# Side-chain changes at the interface of a nanobody with an EthD domain protein

Target, an EthD domain-containing protein from saccharomyceta: MAFSILIFIYRKAGVTPEDFRTHCQTKLVPLHKEIAGEHYALSHTAHYIQRTEGPKVDGNTKRNPTTPATVFMGTQADADWEAIAILEFRDQAHFQAYLGLMMVPENAARIAETEGVVIDNSKTTIVAVGATEVNKKD

Starting binder, a 118-residue nanobody (VHH): QVQLVESGGGLVQAGGSLRLSCAASGSTSEINATGWYRQAPGKERELVAAIWIRSGFTYYADSVKGRFTISRDNAKNTVYLQMNSLKPEDTAVYYCAALDRATRKFYWGQGTQVTVSS

Structure prediction before any mutation:
Amino acid sequence: MAFSILIFIYRKAGVTPEDFRTHCQTKLVPLHKEIAGEHYALSHTAHYIQRTEGPKVDGNTKRNPTTPATVFMGTQADADWEAIAILEFRDQAHFQAYLGLMMVPENAARIAETEGVVIDNSKTTIVAVGATEVNKKD
Amino acid sequence: QVQLVESGGGLVQAGGSLRLSCAASGSTSEINATGWYRQAPGKERELVAAIWIRSGFTYYADSVKGRFTISRDNAKNTVYLQMNSLKPEDTAVYYCAALDRATRKFYWGQGTQVTVSS
């Protein structure tokens, strides 16, 4: 049975949305692939929130004082995460092998150093996906 | 900020059992997971088992699956490693480690010796 996780990732203050995305894709993803080797996820999908640059306004967050999200419903606070990542594994055993490698102290230290350039881990959230339903236009 | 104290190590005959304890104190609110690592003489420290505090999700190294069980007592803020069917190869210093989710750094205990005689 497939096993997937969903990760909410927050951008560190002072890092631009562009630098965040570039660093995640060019430094962090390759590092995870290197460390995980054959146990890397079958797929890693990352969605980065759409932001525009503008003046500081009331209602923007402390993390994004001049880079509000394009919000259609809700508040800027509701949309203060920077990226959602979905990792799909063949099964729970595949995920556990991956996790064991991430928990090796030397590996964890390398990941933490690379993440710390752009990620505010104080709010990082990782959850298991319970069910996936796909509904397509007829 | 987080102190970890291991206990329960000792000398045991092959086939025997031991229960290790890891009591956490201090500022534990950011601790995401607690694990047991071991280091035998001349070898690198290896992850043996881990438990994610809030979900109860567990990890075991292949070498200990079916013999070791990690668990947590929420009331005592203590994580246990029940080690059954012990083998001489399990002889090592066992370290408790706690992972801070915000900093991604580990807090380490002092270690407790487990010696399994043949």

The site comprised a helical stretch of the target from Q92 to E115 and the loop at N121 to K123. In the starting model, the binder's CDR2 lay against target Q92 through M103, its framework met target M103 and P105, and CDR3 reached from target M103 to the loop. Residues are numbered sequentially along each chain, not by an antibody scheme.

All structures and binding effects described here were computed, and none was measured. Each design was made from, and compared with, the best one so far, called the parent. All changes were to the binder.

## CDR2 and CDR3 along the helices and loop

The first design combined Y59G in CDR2 with F106W in CDR3 and was predicted to be strongly deleterious. In the parent, Y59 had rested on target Q96 and G100, and F106 on target M103 and A108. The variant could not be placed reliably on the target. Removing one ring and enlarging the other could each have disturbed the fit, and this design did not separate the two.

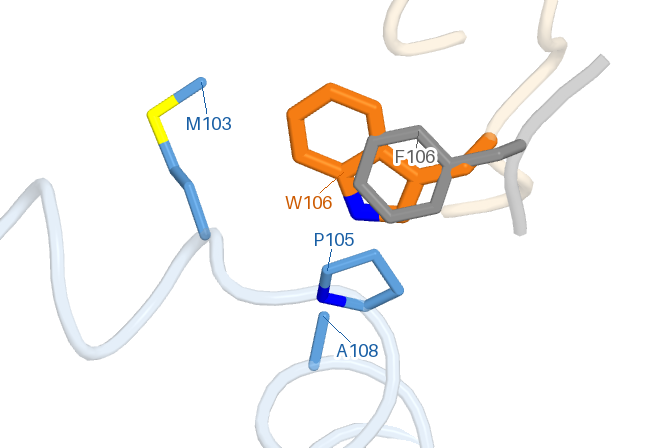
F106W beside target M103, P105 and A108, with the old side chain gray, the new one orange and target residues blue. The close-ups each come from a single predicted structure, whose polar contacts are dashed; only those that persist from model to model count as bonds in the text.

With R104V in CDR3, the modelled interaction got weaker. The arginine had lain against target A112 and N121 and formed a salt bridge with E115, whereas valine kept only the N121 contact. Its short, uncharged side chain apparently could neither span this surface nor offer the glutamate a partner.

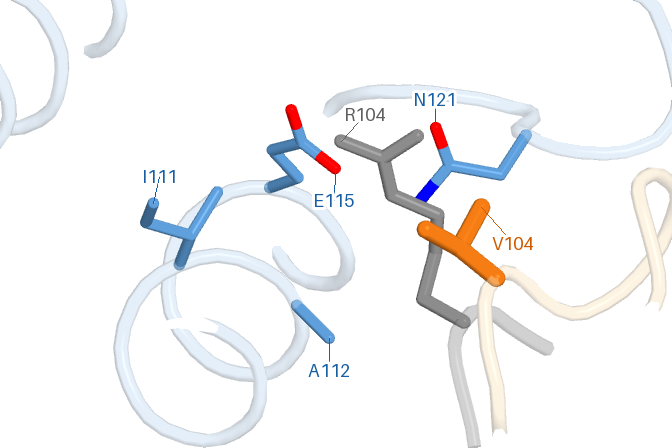
R104V with target I111, A112, E115 and N121.

R104P, at the same position, weakened the modelled interaction greatly. Proline made no lasting contact with the target, so all of the arginine's interactions were gone. Binder A102 also left target S122, and binder F106 left target M103. These wider losses suggested that proline's constrained backbone had distorted CDR3.

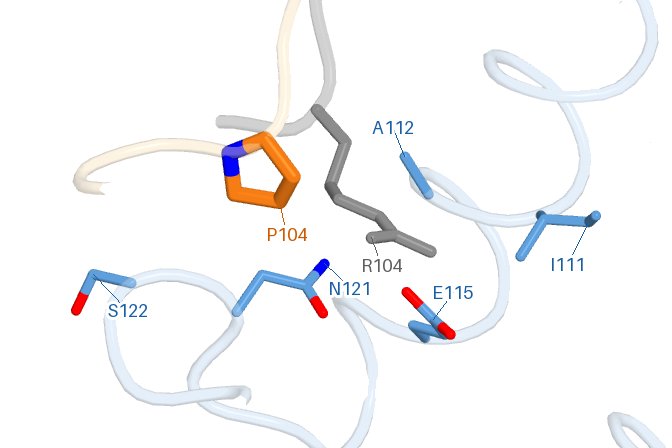
R104P with target I111, A112, E115, N121 and S122.

Pairing R101K with F106N, both in CDR3, was predicted to be highly deleterious. Binder R101 had donated a hydrogen bond to the backbone of target S122, and F106 had covered target M103 and A108. Neither replacement stayed in contact, and the binder shifted. Lysine retains the charge but lacks arginine's branched set of donors, while asparagine is small and polar for a hydrophobic patch. Either could have been responsible.

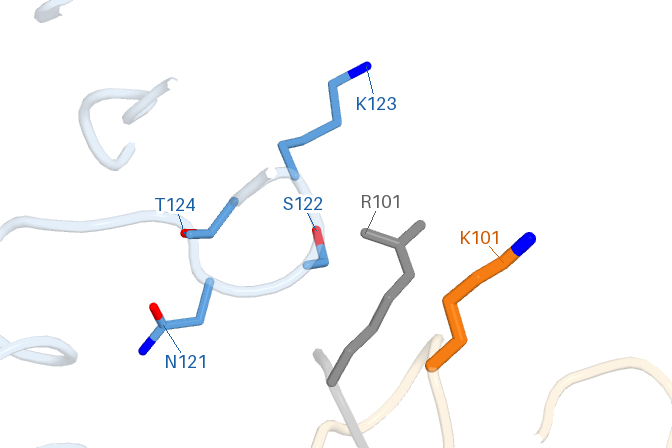
R101K with target N121, S122, K123 and T124.

## Around target M103 and the CDR2 edge

L99K in CDR3 made the modelled interaction stronger. The leucine had only grazed target M103, but lysine formed a hydrogen bond to the backbone of target M102. Binder A33 and A50 also came against target M103, and binder L47 against target G100, although binder A102 and R104 lost their contacts with target S122 and N121, respectively. A long side chain ending in a donor seemed to secure the helix and let the binder settle around the methionine. This design became the parent.

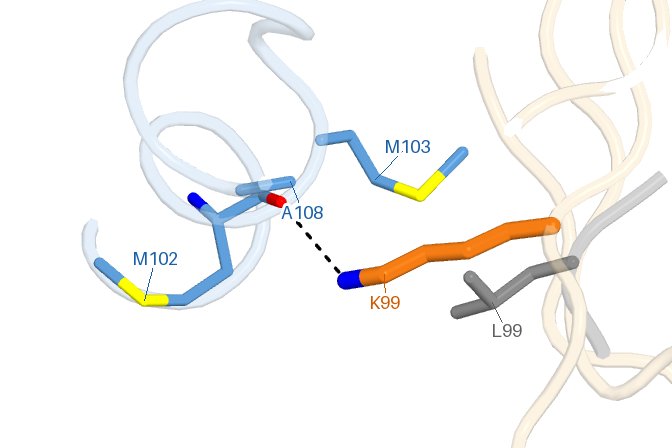
Binder L99K with target M102, M103 and A108.

F57Y in CDR2 was predicted to be neutral. The phenylalanine had contacted target F3, Q92, F95 and Q96, and tyrosine kept all but Q96. The added hydroxyl found no hydrogen-bond partner on the target, consistent with a position that contributed mainly through nonpolar contact. The parent was retained.

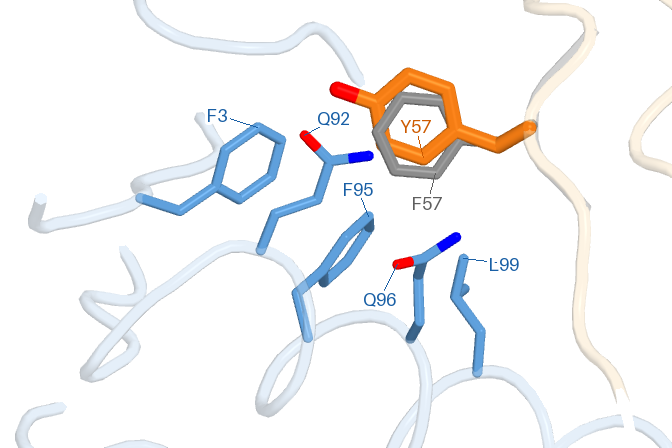
F57Y with target F3, Q92, F95, Q96 and L99.

The modelled interaction became much weaker when A50I in CDR2 was combined with F106G. Isoleucine kept the alanine's contact with target M103 and added target L99. Glycine, however, only brushed target P105, where phenylalanine had covered M103, P105 and A108.

The binder moved as well. Its framework Y37 exchanged a hydrogen bond to the target M103 backbone for one to G100 and lost P105, while binder L47 left M103 and binder R104 regained N121. The gap left by the ring, extra bulk at position 50, or both may have driven the rearrangement.

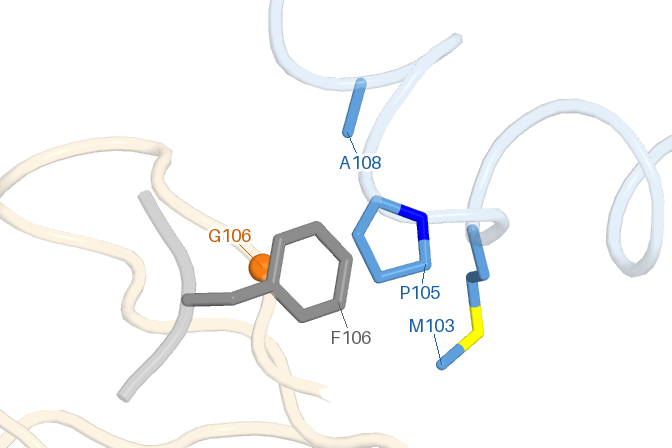
F106G with target M103, P105 and A108.

A design carrying Y59R and F106I was predicted to be severely deleterious. In this parent, Y59 lay on target G100 and F106 on target M103, P105 and A108. The variant yielded no dependable arrangement from which to read new contacts. Flat rings can lie close against small residues such as glycine and alanine, and flexible arginine or branched isoleucine may have fitted less well.

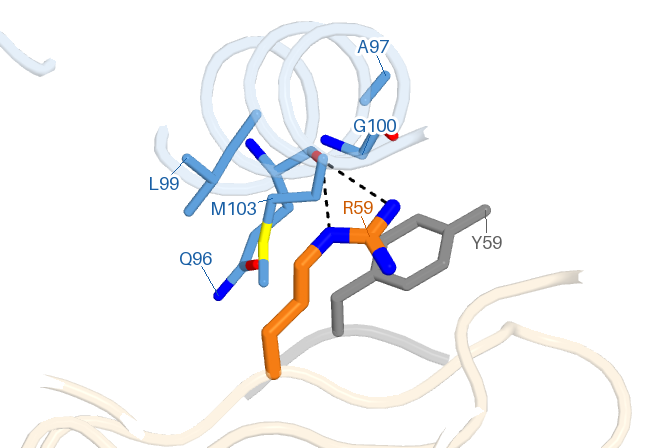
Y59R with target Q96, A97, L99, G100 and M103.

N32L in CDR1 together with F57I strengthened the modelled interaction. Position 32 had no persistent target contact as either residue. Isoleucine at 57 kept target F95 and Q96 but gave up F3 and Q92. Farther away, binder A102 regained target S122, and binder R104 lay against and hydrogen-bonded to target N121 while losing its packing against E115. The contacts at the changed positions did not explain the gain, and neither change could be credited alone. Both were carried forward.

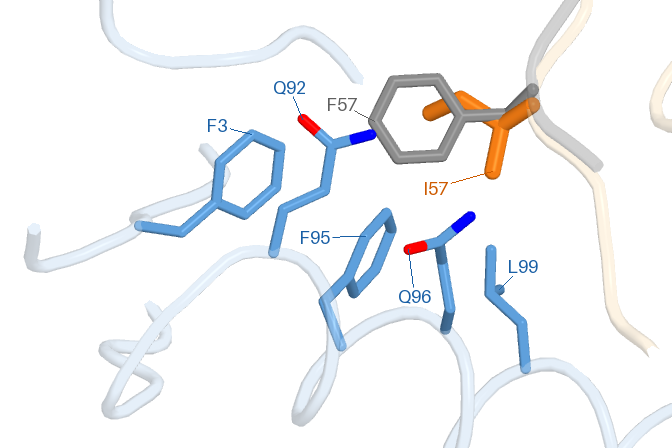
F57I with target F3, Q92, F95, Q96 and L99.

## The surface at target M103, P105 and A108

The combination of A102P and F106Y in CDR3 was predicted to be strongly deleterious. Binder A102 had touched target S122, and F106 had occupied the M103, P105 and A108 patch, but the variant's position on the target was uncertain. Proline may have strained the loop, or the tyrosine hydroxyl may have been hard to accommodate.

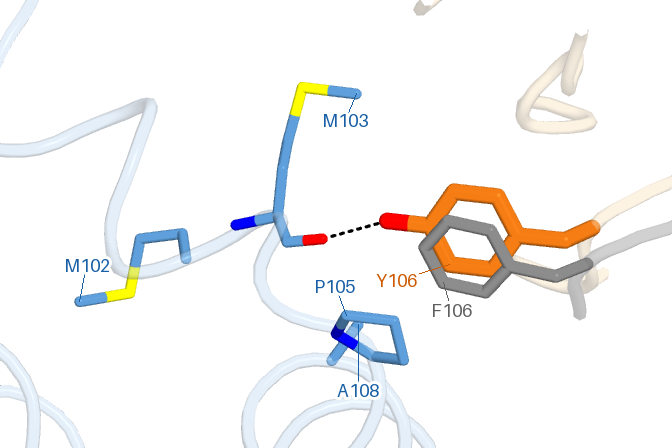
F106Y with target M102, M103, P105 and A108.

G35Y in CDR1 left the modelled interaction far weaker. The glycine had been in marginal contact with target M103, and with tyrosine no convincing complex emerged. The space over the glycine was probably needed by the methionine and the surrounding binder side chains, leaving too little for a ring.

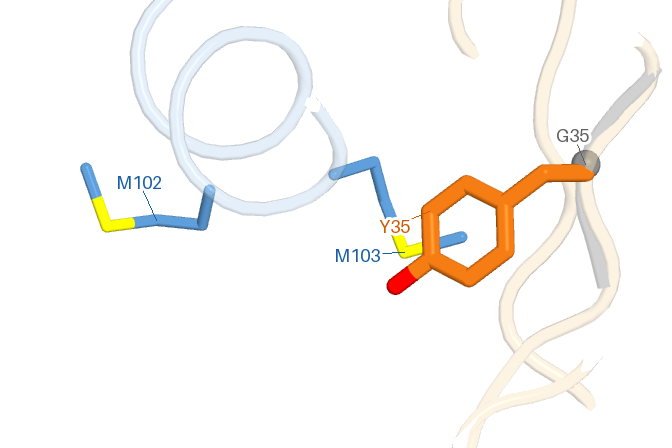
G35Y, laid onto the parent's pose, with target M102 and M103.

On its own, F106W was predicted to be highly deleterious. The phenylalanine's fit against target M103, P105 and A108 gave way to an ill-defined complex. Because nothing else was changed, tryptophan was sufficient for the loss in this parent. Its larger ring system probably exceeded the available room.

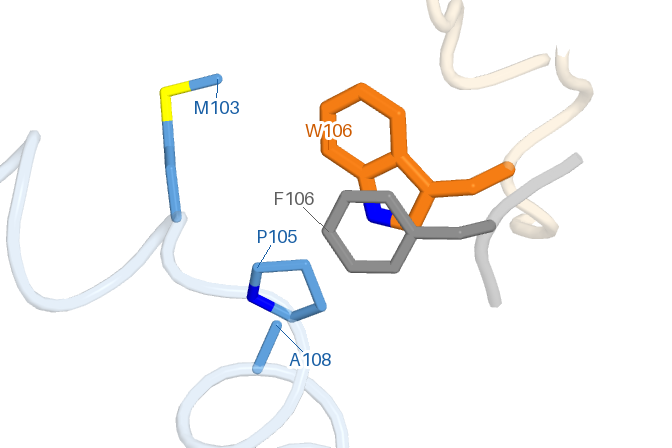
F106W with target M103, P105 and A108.

T58S in CDR2 with F106Y also gave a much weaker modelled interaction. Serine preserved the threonine's hydrogen bond to target Q96, which was made through the binder backbone. Tyrosine kept target M103 and A108 and added a hydrogen bond to the M103 backbone, but lost P105. Binder K99 no longer lay against target M103, nor binder R104 against target A112. These losses pointed toward the tyrosine, although it was not tested alone, and the extra hydrogen bond evidently did not compensate.

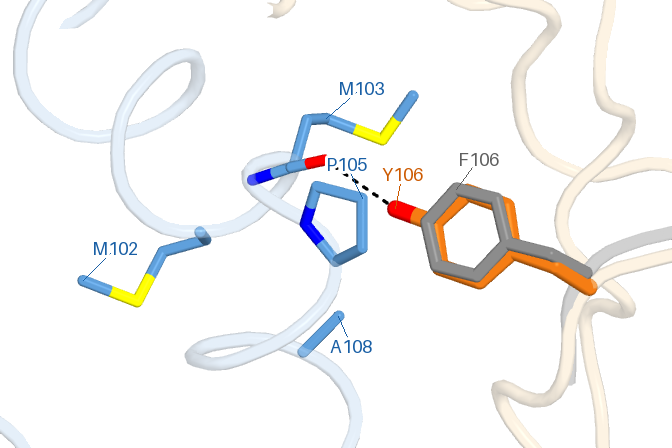
F106Y, from the design that also carried T58S, with target M102, M103, P105 and A108.

## The CDR3 tip and the CDR1 face

A102V with R104Y was predicted to be beneficial. Where alanine had touched only target S122, valine contacted both N121 and S122 and hydrogen-bonded to N121 through its backbone. Tyrosine gave up the arginine's interactions with target N121, kept A112, and extended over I111 and E115, with a hydrogen bond to E115. Binder R101 gained a hydrogen bond to the target N121 backbone.

The pair seemed to divide the surface, with valine against the loop and tyrosine along the helix, though their separate contributions were unknown. Tyrosine offered the reach and the donor that valine and proline had lacked at 104. This design became the parent.

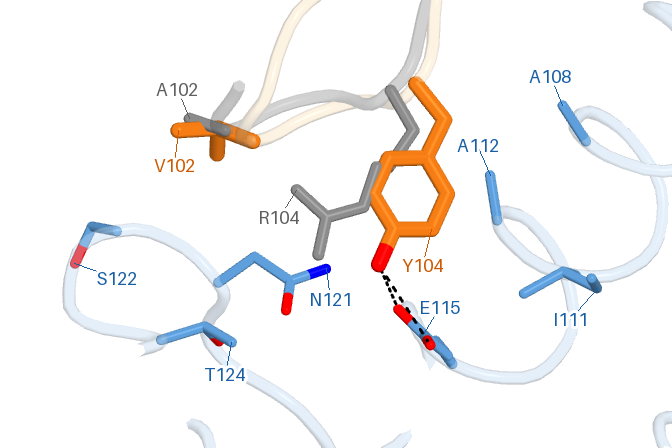
R104Y and A102V with target A108, I111, A112, E115, N121, S122 and T124.

Introduced into this new parent, G35Y again weakened the modelled interaction sharply. Glycine had still just reached target M103, and the tyrosine variant had no reliable placement. The altered CDR3 had apparently done nothing to relieve crowding there.

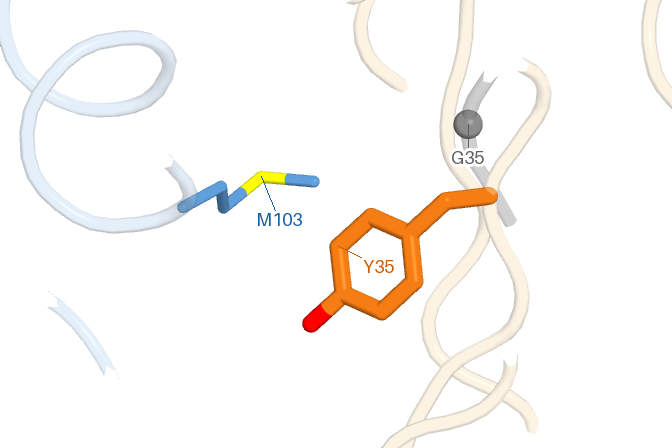
G35Y with target M103.

R101Y was predicted to be deleterious. The arginine had hydrogen-bonded to the backbones of target N121 and S122, whereas tyrosine bonded to the backbone of target T124 instead. Arginine's spread of donors probably suited the loop's carbonyls better than a hydroxyl did, a reading that also fitted the earlier loss of contact with lysine. The parent was kept.

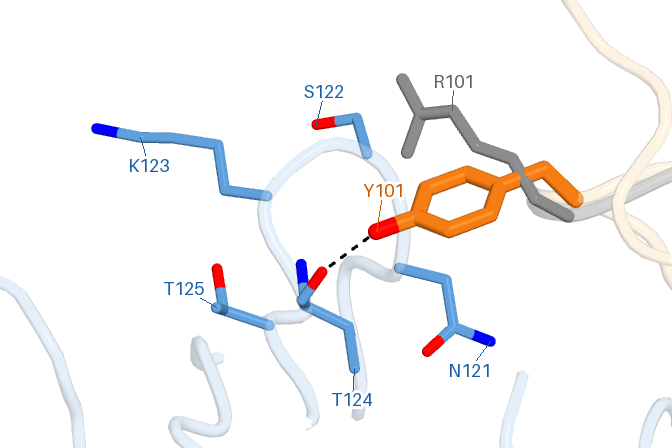
R101Y with target N121, S122, K123, T124 and T125.

## The resulting design and the target's preferences

The best design carried N32L, F57I, L99K, A102V and R104Y. Its modelled interaction was much stronger than that of the starting nanobody, and its interface was predicted with confidence.

Final sequence: QVQLVESGGGLVQAGGSLRLSCAASGSTSEILATGWYRQAPGKERELVAAIWIRSGITYYADSVKGRFTISRDNAKNTVYLQMNSLKPEDTAVYYCAAKDRVTYKFYWGQGTQVTVSS

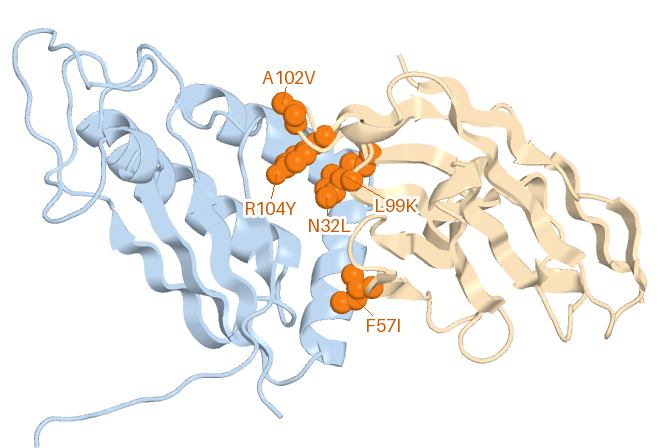
The whole final complex, with the target pale blue, the binder pale orange and side chains that differ from the start as orange spheres.

The predictions favored a close, largely nonpolar enclosure of target M103, formed by binder A33, L47, A50, W52, K99 and F106, with binder Y37 bonded to its backbone and both Y37 and W108 against target P105. They favored keeping glycine at binder position 35 and phenylalanine at 106. Every design that replaced F106 fared far worse, although only tryptophan was tested in isolation.

Around this center, the models favored lysine at binder 99 and arginine at 101 as long donors to the target backbone. At 104 they favored a side chain able to cover target A112 and offer E115 a polar partner, best seen with tyrosine alongside valine at 102. Binder position 57 accepted aromatic or branched hydrophobic residues against target F95. Y59 was retained against target G100, but its replacements were confounded by changes at 106.

The predictions argued against a bulky ring at binder 35, short residues or proline at 104, tyrosine at 101, and any trade of the close fit at 106 for more bulk or an extra hydrogen bond.